# Mutating a minibinder against a Clostridium HNH motif protein

An isoleucine follows two glycines in a target loop, offering a hydrophobic side chain to both helix 2 and helix 3 of a 68-residue minibinder. The target is a Clostridium HNH endonuclease signature motif containing protein, possibly a single domain of it. All structures and binding outcomes here are computed, not measured.

Target sequence: MARIRSCGYCGKLHRTNEICDKKPKRRESYGEDVKKQMAFYSTSKWQKLREFVKRDNNYMCLVCREIGGISYADAVHHIVPINEDWELRDEIDNLIPVCDFHHSEIHKRNINNKEKLKKFITELRNKN

Starting binder: QSSLLSSLSSRQQRLMRRMQRSMARMRRKIARRAKSRRRRRRYRRIFAEFVRGFQQYFRKLARAEASQ

In silico complex, binder last:
Amino acid sequence: MARIRSCGYCGKLHRTNEICDKKPKRRESYGEDVKKQMAFYSTSKWQKLREFVKRDNNYMCLVCREIGGISYADAVHHIVPINEDWELRDEIDNLIPVCDFHHSEIHKRNINNKEKLKKFITELRNKN
Amino acid sequence: QSSLLSSLSSRQQRLMRRMQRSMARMRRKIARRAKSRRRRRRYRRIFAEFVRGFQQYFRKLARAEASQ
């Protein structure tokens, strides 16, 4: 049975054998960049950083907190995806703790930079 | 037992109930995943941090409502 892991392509938790629209279709052609991304997610450096971001935020979803709510942080999300800017992969300012609901919403809305994230939060606040 | 809760605003009561539901959800996830003594100890620390964060957040919210 395939393990549940943070996906090197989409950043979501899912089984390694699940269909993922971000995964390259041609295995031989996805090259060293994809291998580098997958290796990073497996490092102890990433595991420690992920834990630090959660702990520094009291294990709370940042989006929930910003809109007056509370929920447990299920994941740590890269605001700018690792495949769009490798140099931001370990920058604290690029990492946010999120619950599964808001993690899914961020993906669906293609929120891939800080400006889009700020607008998303402002919109959520304004919905009463 | 409920005398503390009855002194809270409606917003504070709703936040307390959301916290309780979030804690219950988190306990269920951990029961499925924390099979070893080491993992259970780690998750106890995580619970403690989450509760402390809630208490800090709740106190800030309560102070803000009191100053309005």
């Amino acid at each position: 049975m395939a393990r549940i892991r943070s996906c090197g392509y989409c950043g979501k938790l899912h089984r390694t054998n699940e269909i993922c629209d971000k995964k390259p279709k041609r295995r031989e052609s996805y090259g060293e960049d994809v291998k580098k991304q997958m290796a990073f997610y497996s490092t102890s450096k990433w595991q420690k950083l992920r834990e630090f971001v959660k702990r520094d935020n009291n294990y709370m979803c940042l989006v929930c907190r910003e809109i007056g709510g509370i929920s447990y942080a299920d994941a740590v999300h890269h605001i700018v995806p690792i495949n769009e800017d490798w140099e931001l992969r370990d920058e604290i300012d690029n990492l946010i703790p999120v619950c599964d609901f808001h993690h899914s919403e961020i993906h669906k809305r293609n929120i891939n930079n800080k400006e889009k994230l700020k607008k998303f939060i402002t919109e959520l606040r304004n919905k009463n | 037992q409920s005398s503390l809760l009855s002194s809270l605003s409606s917003r504070q009561q709703r936040l307390m109930r959301r916290m309780q539901r979030s804690m219950a959800r988190m306990r269920r996830k951990i029961a499925r995943r924390a099979k070893s003594r080491r993992r259970r100890r780690r998750y106890r620390r995580i619970f403690a941090e989450f509760v402390r964060g809630f208490q800090q957040y709740f106190r800030k919210l309560a102070r803000a409502e009191a100053s309005q």

Initially, binder Phe50 lies against target Tyr59, Met60, Ile70, Ser71 and Tyr72. Salt bridges join binder Lys29 to target Asp74 and binder Arg42 to target Glu51. This design is the first reference, the best so far on which each variant is built.

## Arg18Gln, Lys29Met and Gly53Ala

Set against the reference, this variant is a much weaker predicted binder. Beforehand, Lys29 pairs with target Asp74, while Arg18 and Gly53 only graze the target. The variant cannot be placed reliably, and no single mutation can be blamed.

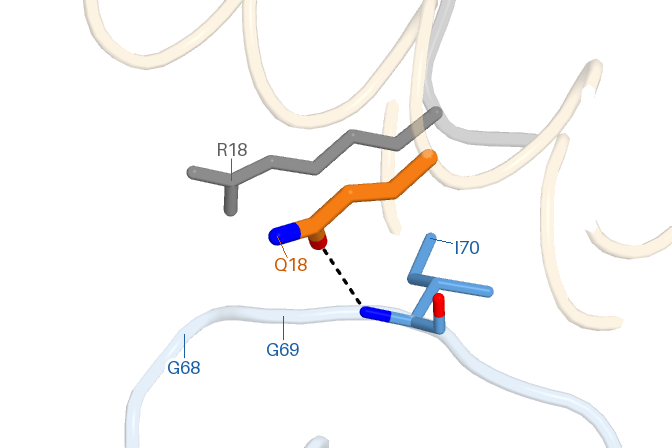
Arg18Gln beside target Gly68, Gly69 and Ile70, with the old side chain gray, the new one orange and target residues blue. Dashes in these pictures mark polar contacts in a single prediction; the description keeps to bonds found in a majority of the models.

## Ile46Tyr

The binder bearing Ile46Tyr is predicted to stick far worse than the reference. Ile46, on helix 3, rests against target Tyr59; with tyrosine, no convincing complex forms. The larger ring may not fit there.

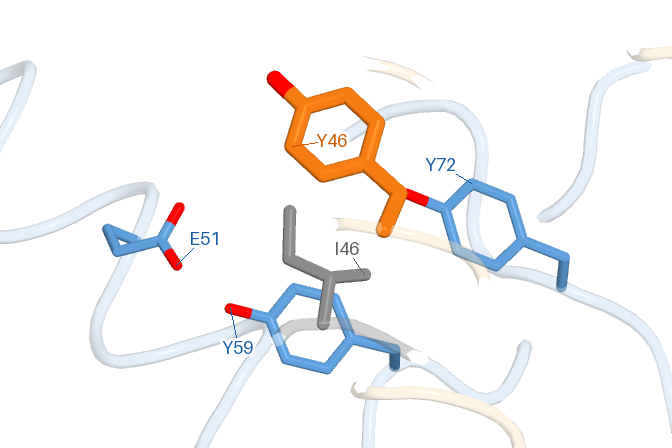
Ile46Tyr with target Glu51, Tyr59 and Tyr72.

## Tyr57Met

Following Tyr57Met, the complex shows greatly improved predicted binding. The helix 3 tyrosine touches target Gly68 and hydrogen-bonds to its backbone. Methionine gives up that bond but nestles among target Met60, Arg65, Gly68 and Ile70, suggesting that a slimmer nonpolar side chain fits better. Binder Glu49 also gains hydrogen bonding to target Asn58. This variant becomes the reference.

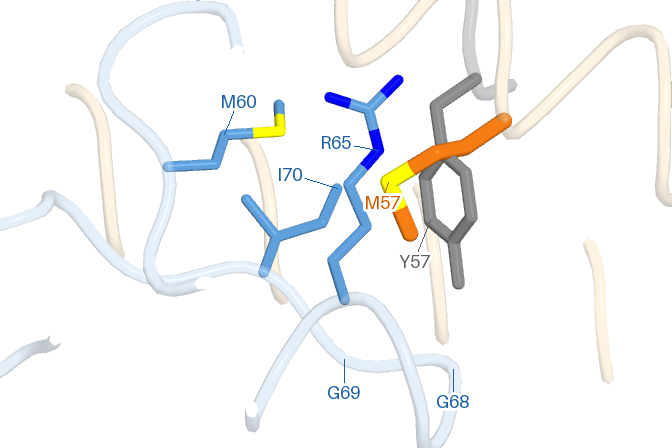
Tyr57Met with target Met60, Arg65, Gly68 and Ile70.

## Arg45Glu

Next to the reference, the Arg45Glu variant is predicted to bind about equally well. Neither side chain at this helix 3 position keeps a target contact, which may explain why charge reversal is tolerated. Arg45 stays.

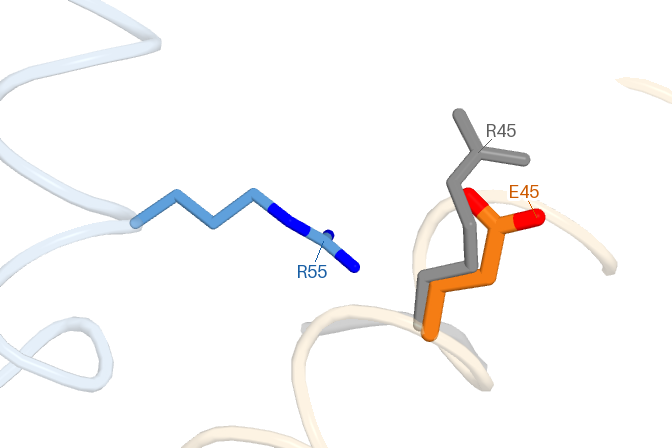
Arg45Glu with target Arg55.

## Lys29Glu, Glu49His and Phe54Ala

The computed verdict on these mutations is sharply worsened binding. Glu29 loses the salt bridge to target Asp74, although binder Arg25 forms one instead. His49 remains against target Arg55, Asn58 and Tyr59 without hydrogen-bonding to Asn58, and Ala54 still touches target Ile70. Lost polar contacts and a smaller hydrophobic surface could both contribute.

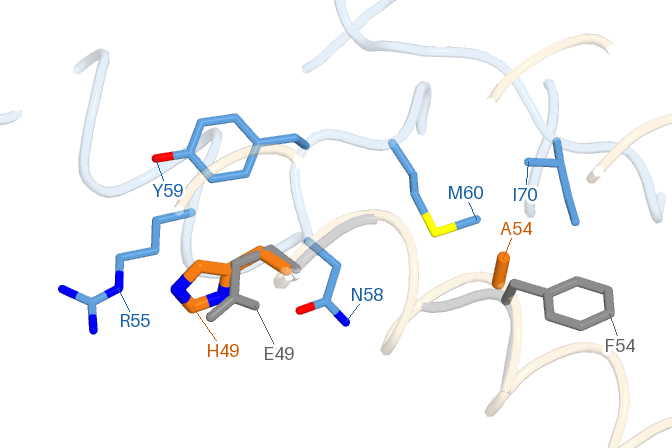
Glu49His and Phe54Ala with target Arg55, Asn58, Tyr59 and Ile70, the old binder overlaid on the new pose.

## Arg18Pro

From what the model says, Arg18Pro likely diminishes binding severely. Arg18 hydrogen-bonds to the backbone of target Gly68 and leans on Gly69, whereas proline makes no lasting contact. Lacking a backbone amide hydrogen, proline may also distort helix 2.

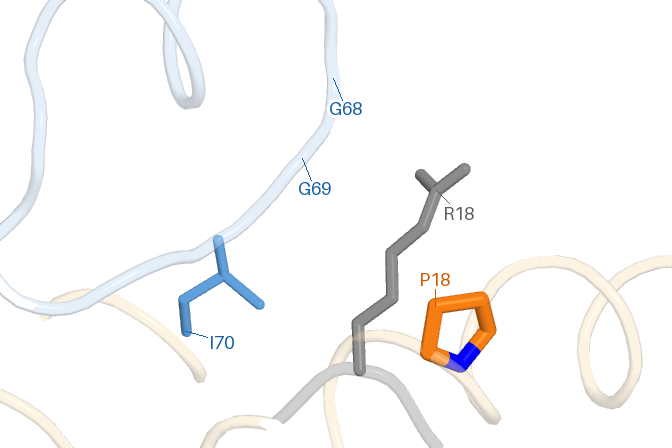
Arg18Pro with target Gly68, Gly69 and Ile70.

## Leu15Gly, Arg42Gln and Phe50Glu

This variant is a far weaker predicted binder than the reference, with no dependable bound structure. The mutations remove the leucine touching target Ile70, the charge paired with Glu51 and the central aromatic ring. Burying glutamate near target Met60 would plausibly be costly, but that effect is not isolated.

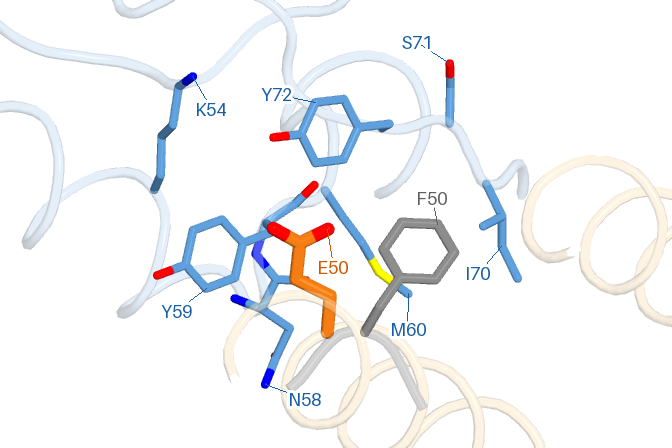
Phe50Glu with target Tyr59, Met60, Ile70 and Tyr72, the variant overlaid on the earlier pose.

## Met57Val

The binder bearing Met57Val is expected to stick about as well as the reference. Valine keeps contact with target Arg65 but not Met60, Gly68 or Ile70, while binder Leu15 replaces Arg18 against target Gly69. Methionine's full reach seems dispensable, though the reference keeps it.

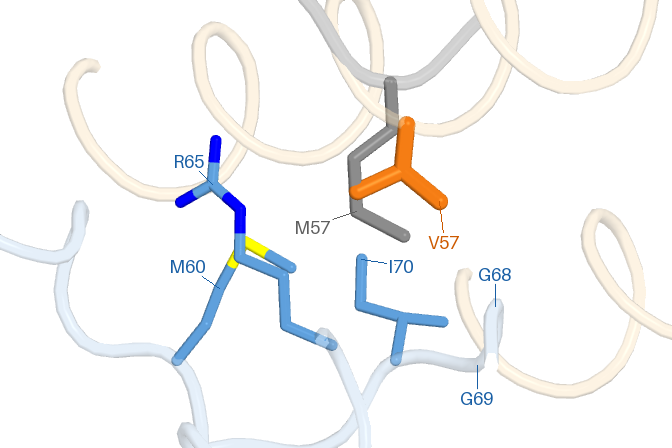
Met57Val with target Met60, Arg65, Gly68 and Ile70.

## Arg25Ser, Arg45Gln and Gln56Met

Following these mutations, modelled binding is essentially unchanged. Binder positions 25 and 45 have no persistent contact before or after. Gln56 hydrogen-bonds to target Arg65, which methionine merely brushes, so that bond appears nonessential. The reference stands.

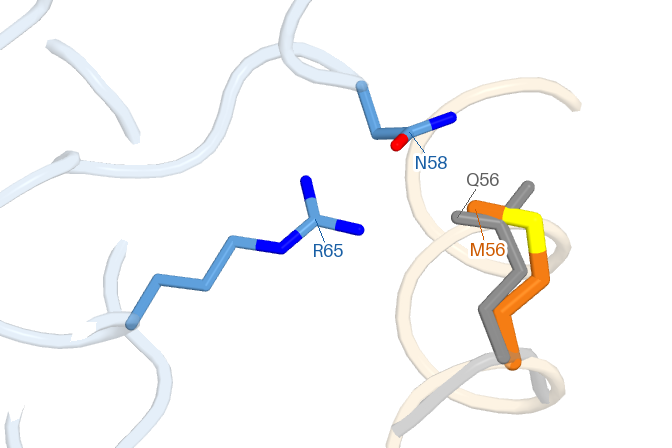
Gln56Met with target Asn58 and Arg65.

## Lys29Ala

Next to the reference, the Lys29Ala variant is predicted to bind worse. The salt bridge from helix 2 to target Asp74 disappears, and alanine is probably too short to offer anything in exchange.

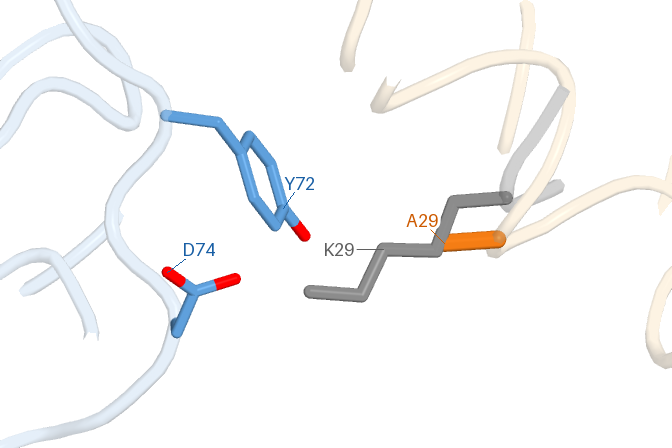
Lys29Ala with target Tyr72 and Asp74.

## Lys29Met, Glu49Arg and Phe54Leu

The computed verdict on this combination is improved binding. Met29 trades the salt bridge with target Asp74 for packing against Tyr72. Arg49 still hydrogen-bonds to target Asn58 and now also to the backbone of Arg55, despite the nearby like charge. Leu54 touches target Met60 as well as Ile70.

Elsewhere, binder Arg25 and Gln56 gain hydrogen bonds to the target's Ile70 backbone and Asn58 respectively, while binder Leu15 and Met19 leave Ile70. The gains apparently outweigh the losses, though no mutation earns the credit alone. All three enter the new reference.

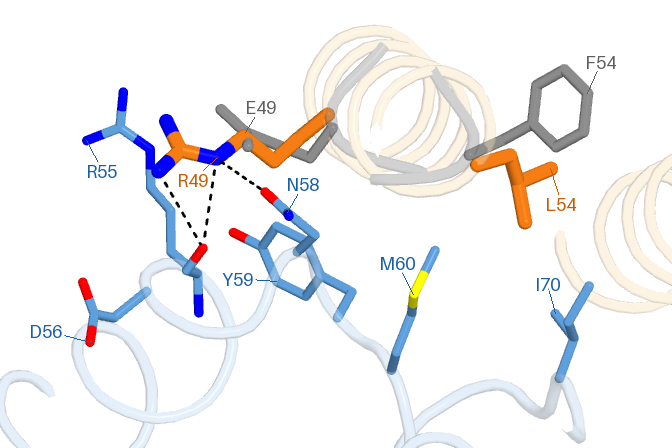
Glu49Arg and Phe54Leu with target Arg55, Asn58, Met60 and Ile70, the old binder overlaid on the new pose.

## Ser9Thr, Met29Glu and Arg49Leu

According to the model, these mutations likely diminish binding greatly, leaving no trustworthy complex. Ser9 sits in a loop without steady target contact. Likelier causes are leucine's inability to reproduce the side-chain hydrogen bonding of Arg49, and an acid replacing Met29 near target Tyr72 and Asp74.

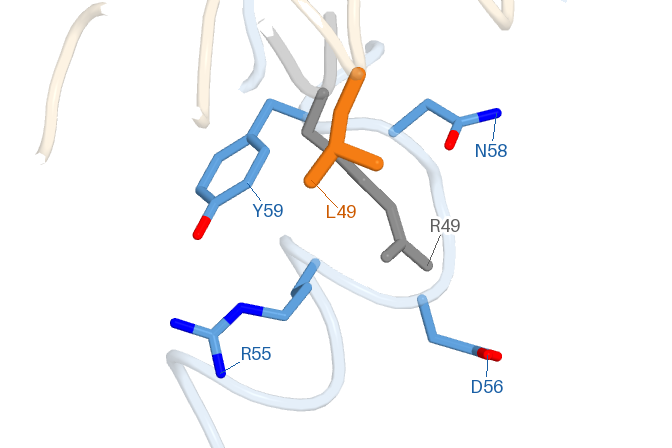
Arg49Leu with target Arg55, Asn58 and Tyr59.

## Ser22Phe, Arg42Asn and Arg49Asp

Set against the reference, this variant is a much weaker predicted binder, and its placement is uncertain. Phenylalanine may crowd target Ile70 where Ser22 fits, Asn42 cannot form the salt bridge to target Glu51, and Asp49 lacks arginine's reach and donor groups. These effects cannot be separated.

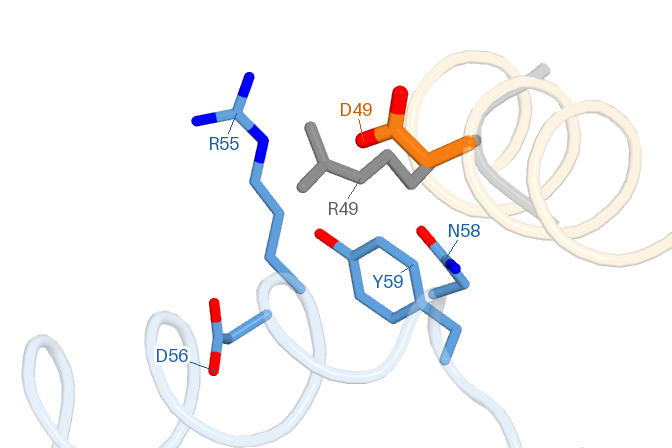
Arg49Asp with target Arg55, Asn58 and Tyr59, the variant overlaid on the earlier pose.

## Met29Ala, Arg42Glu and Ile46Gln

The binder bearing these mutations is predicted to stick far worse than the reference and finds no clear docking position. Met29 and Ile46 had supplied nonpolar contact with target Tyr72 and Tyr59. Smaller or polar replacements may weaken that packing, and Glu42 could repel target Glu51, the arginine's former partner.

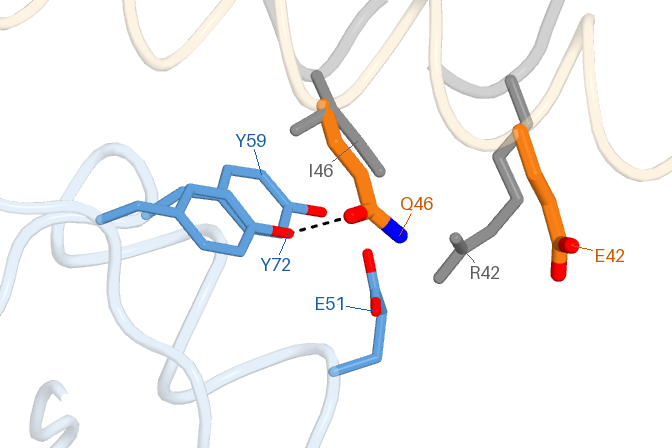
Ile46Gln and Arg42Glu with target Glu51, Tyr59 and Tyr72.

## Met57Gly

Following Met57Gly, the complex shows impaired predicted binding. Methionine lies against target Met60 and Ile70, while glycine holds no contact. Since valine is tolerated in the earlier reference, the cost may come from having no side chain at all, or from loosening helix 3.

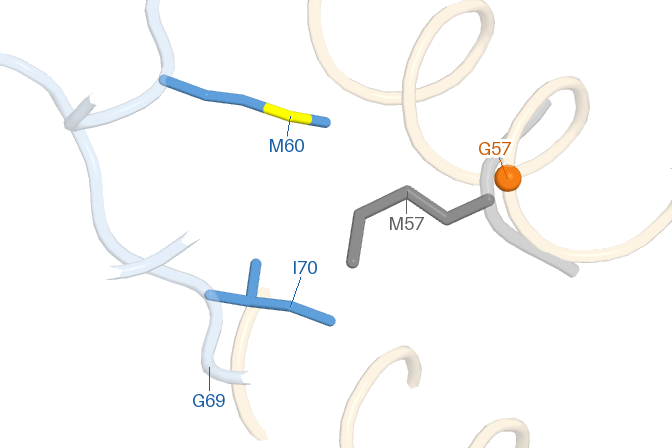
Met57Gly with target Met60, Gly69 and Ile70.

## Arg25Trp, Tyr43Phe and Phe50Leu

Next to the reference, this variant is predicted to bind far worse, with no reliable bound arrangement. Beforehand, Arg25 hydrogen-bonds to the backbone of target Ile70, Tyr43 skims target Tyr72, and Phe50 presses on target Tyr59 and Met60. Losing the bond or the central ring could matter, but neither is tested alone.

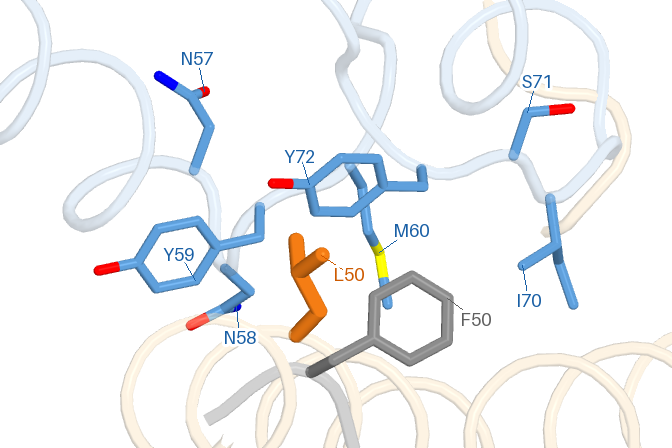
Phe50Leu with target Tyr59, Met60, Ile70 and Tyr72, the variant overlaid on the earlier pose.

## Final design: Lys29Met, Glu49Arg, Phe54Leu and Tyr57Met

The best design carries these four mutations. It is predicted to bind far better than the start, with a confidently modelled interface.

Final binder: QSSLLSSLSSRQQRLMRRMQRSMARMRRMIARRAKSRRRRRRYRRIFARFVRGLQQMFRKLARAEASQ

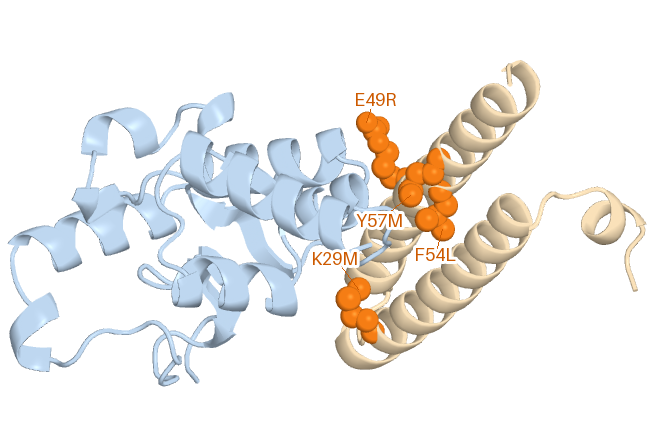
The final complex, target pale blue and binder pale orange, with side chains that differ from the start as orange spheres.

## What this target wants

The predictions favor a hydrophobic face on binder helix 3, with Ile46, Phe50, Leu54 and Met57 covering target Tyr59, Met60 and Ile70. The evidence is clearest at position 57, where methionine beats tyrosine and glycine, and valine does about as well as methionine.

Around that face, they favor a long side chain at binder position 29: lysine reaching target Asp74 or, alongside Arg49 and Leu54, methionine reaching target Tyr72. Binder Arg18, Arg25 and Arg49 hydrogen-bond to the target backbone, and Arg42 pairs with target Glu51. Support for Arg25, Arg42, Arg49, Phe50 and Leu54 rests only on contacts and combined mutations, while position 45 looks permissive.

The predictions disfavor proline at binder position 18, alanine at 29 and tyrosine at 46. Less certainly, they argue against glutamate at 29, 42 or 50, where it would face the target's acids or its hydrophobic patch.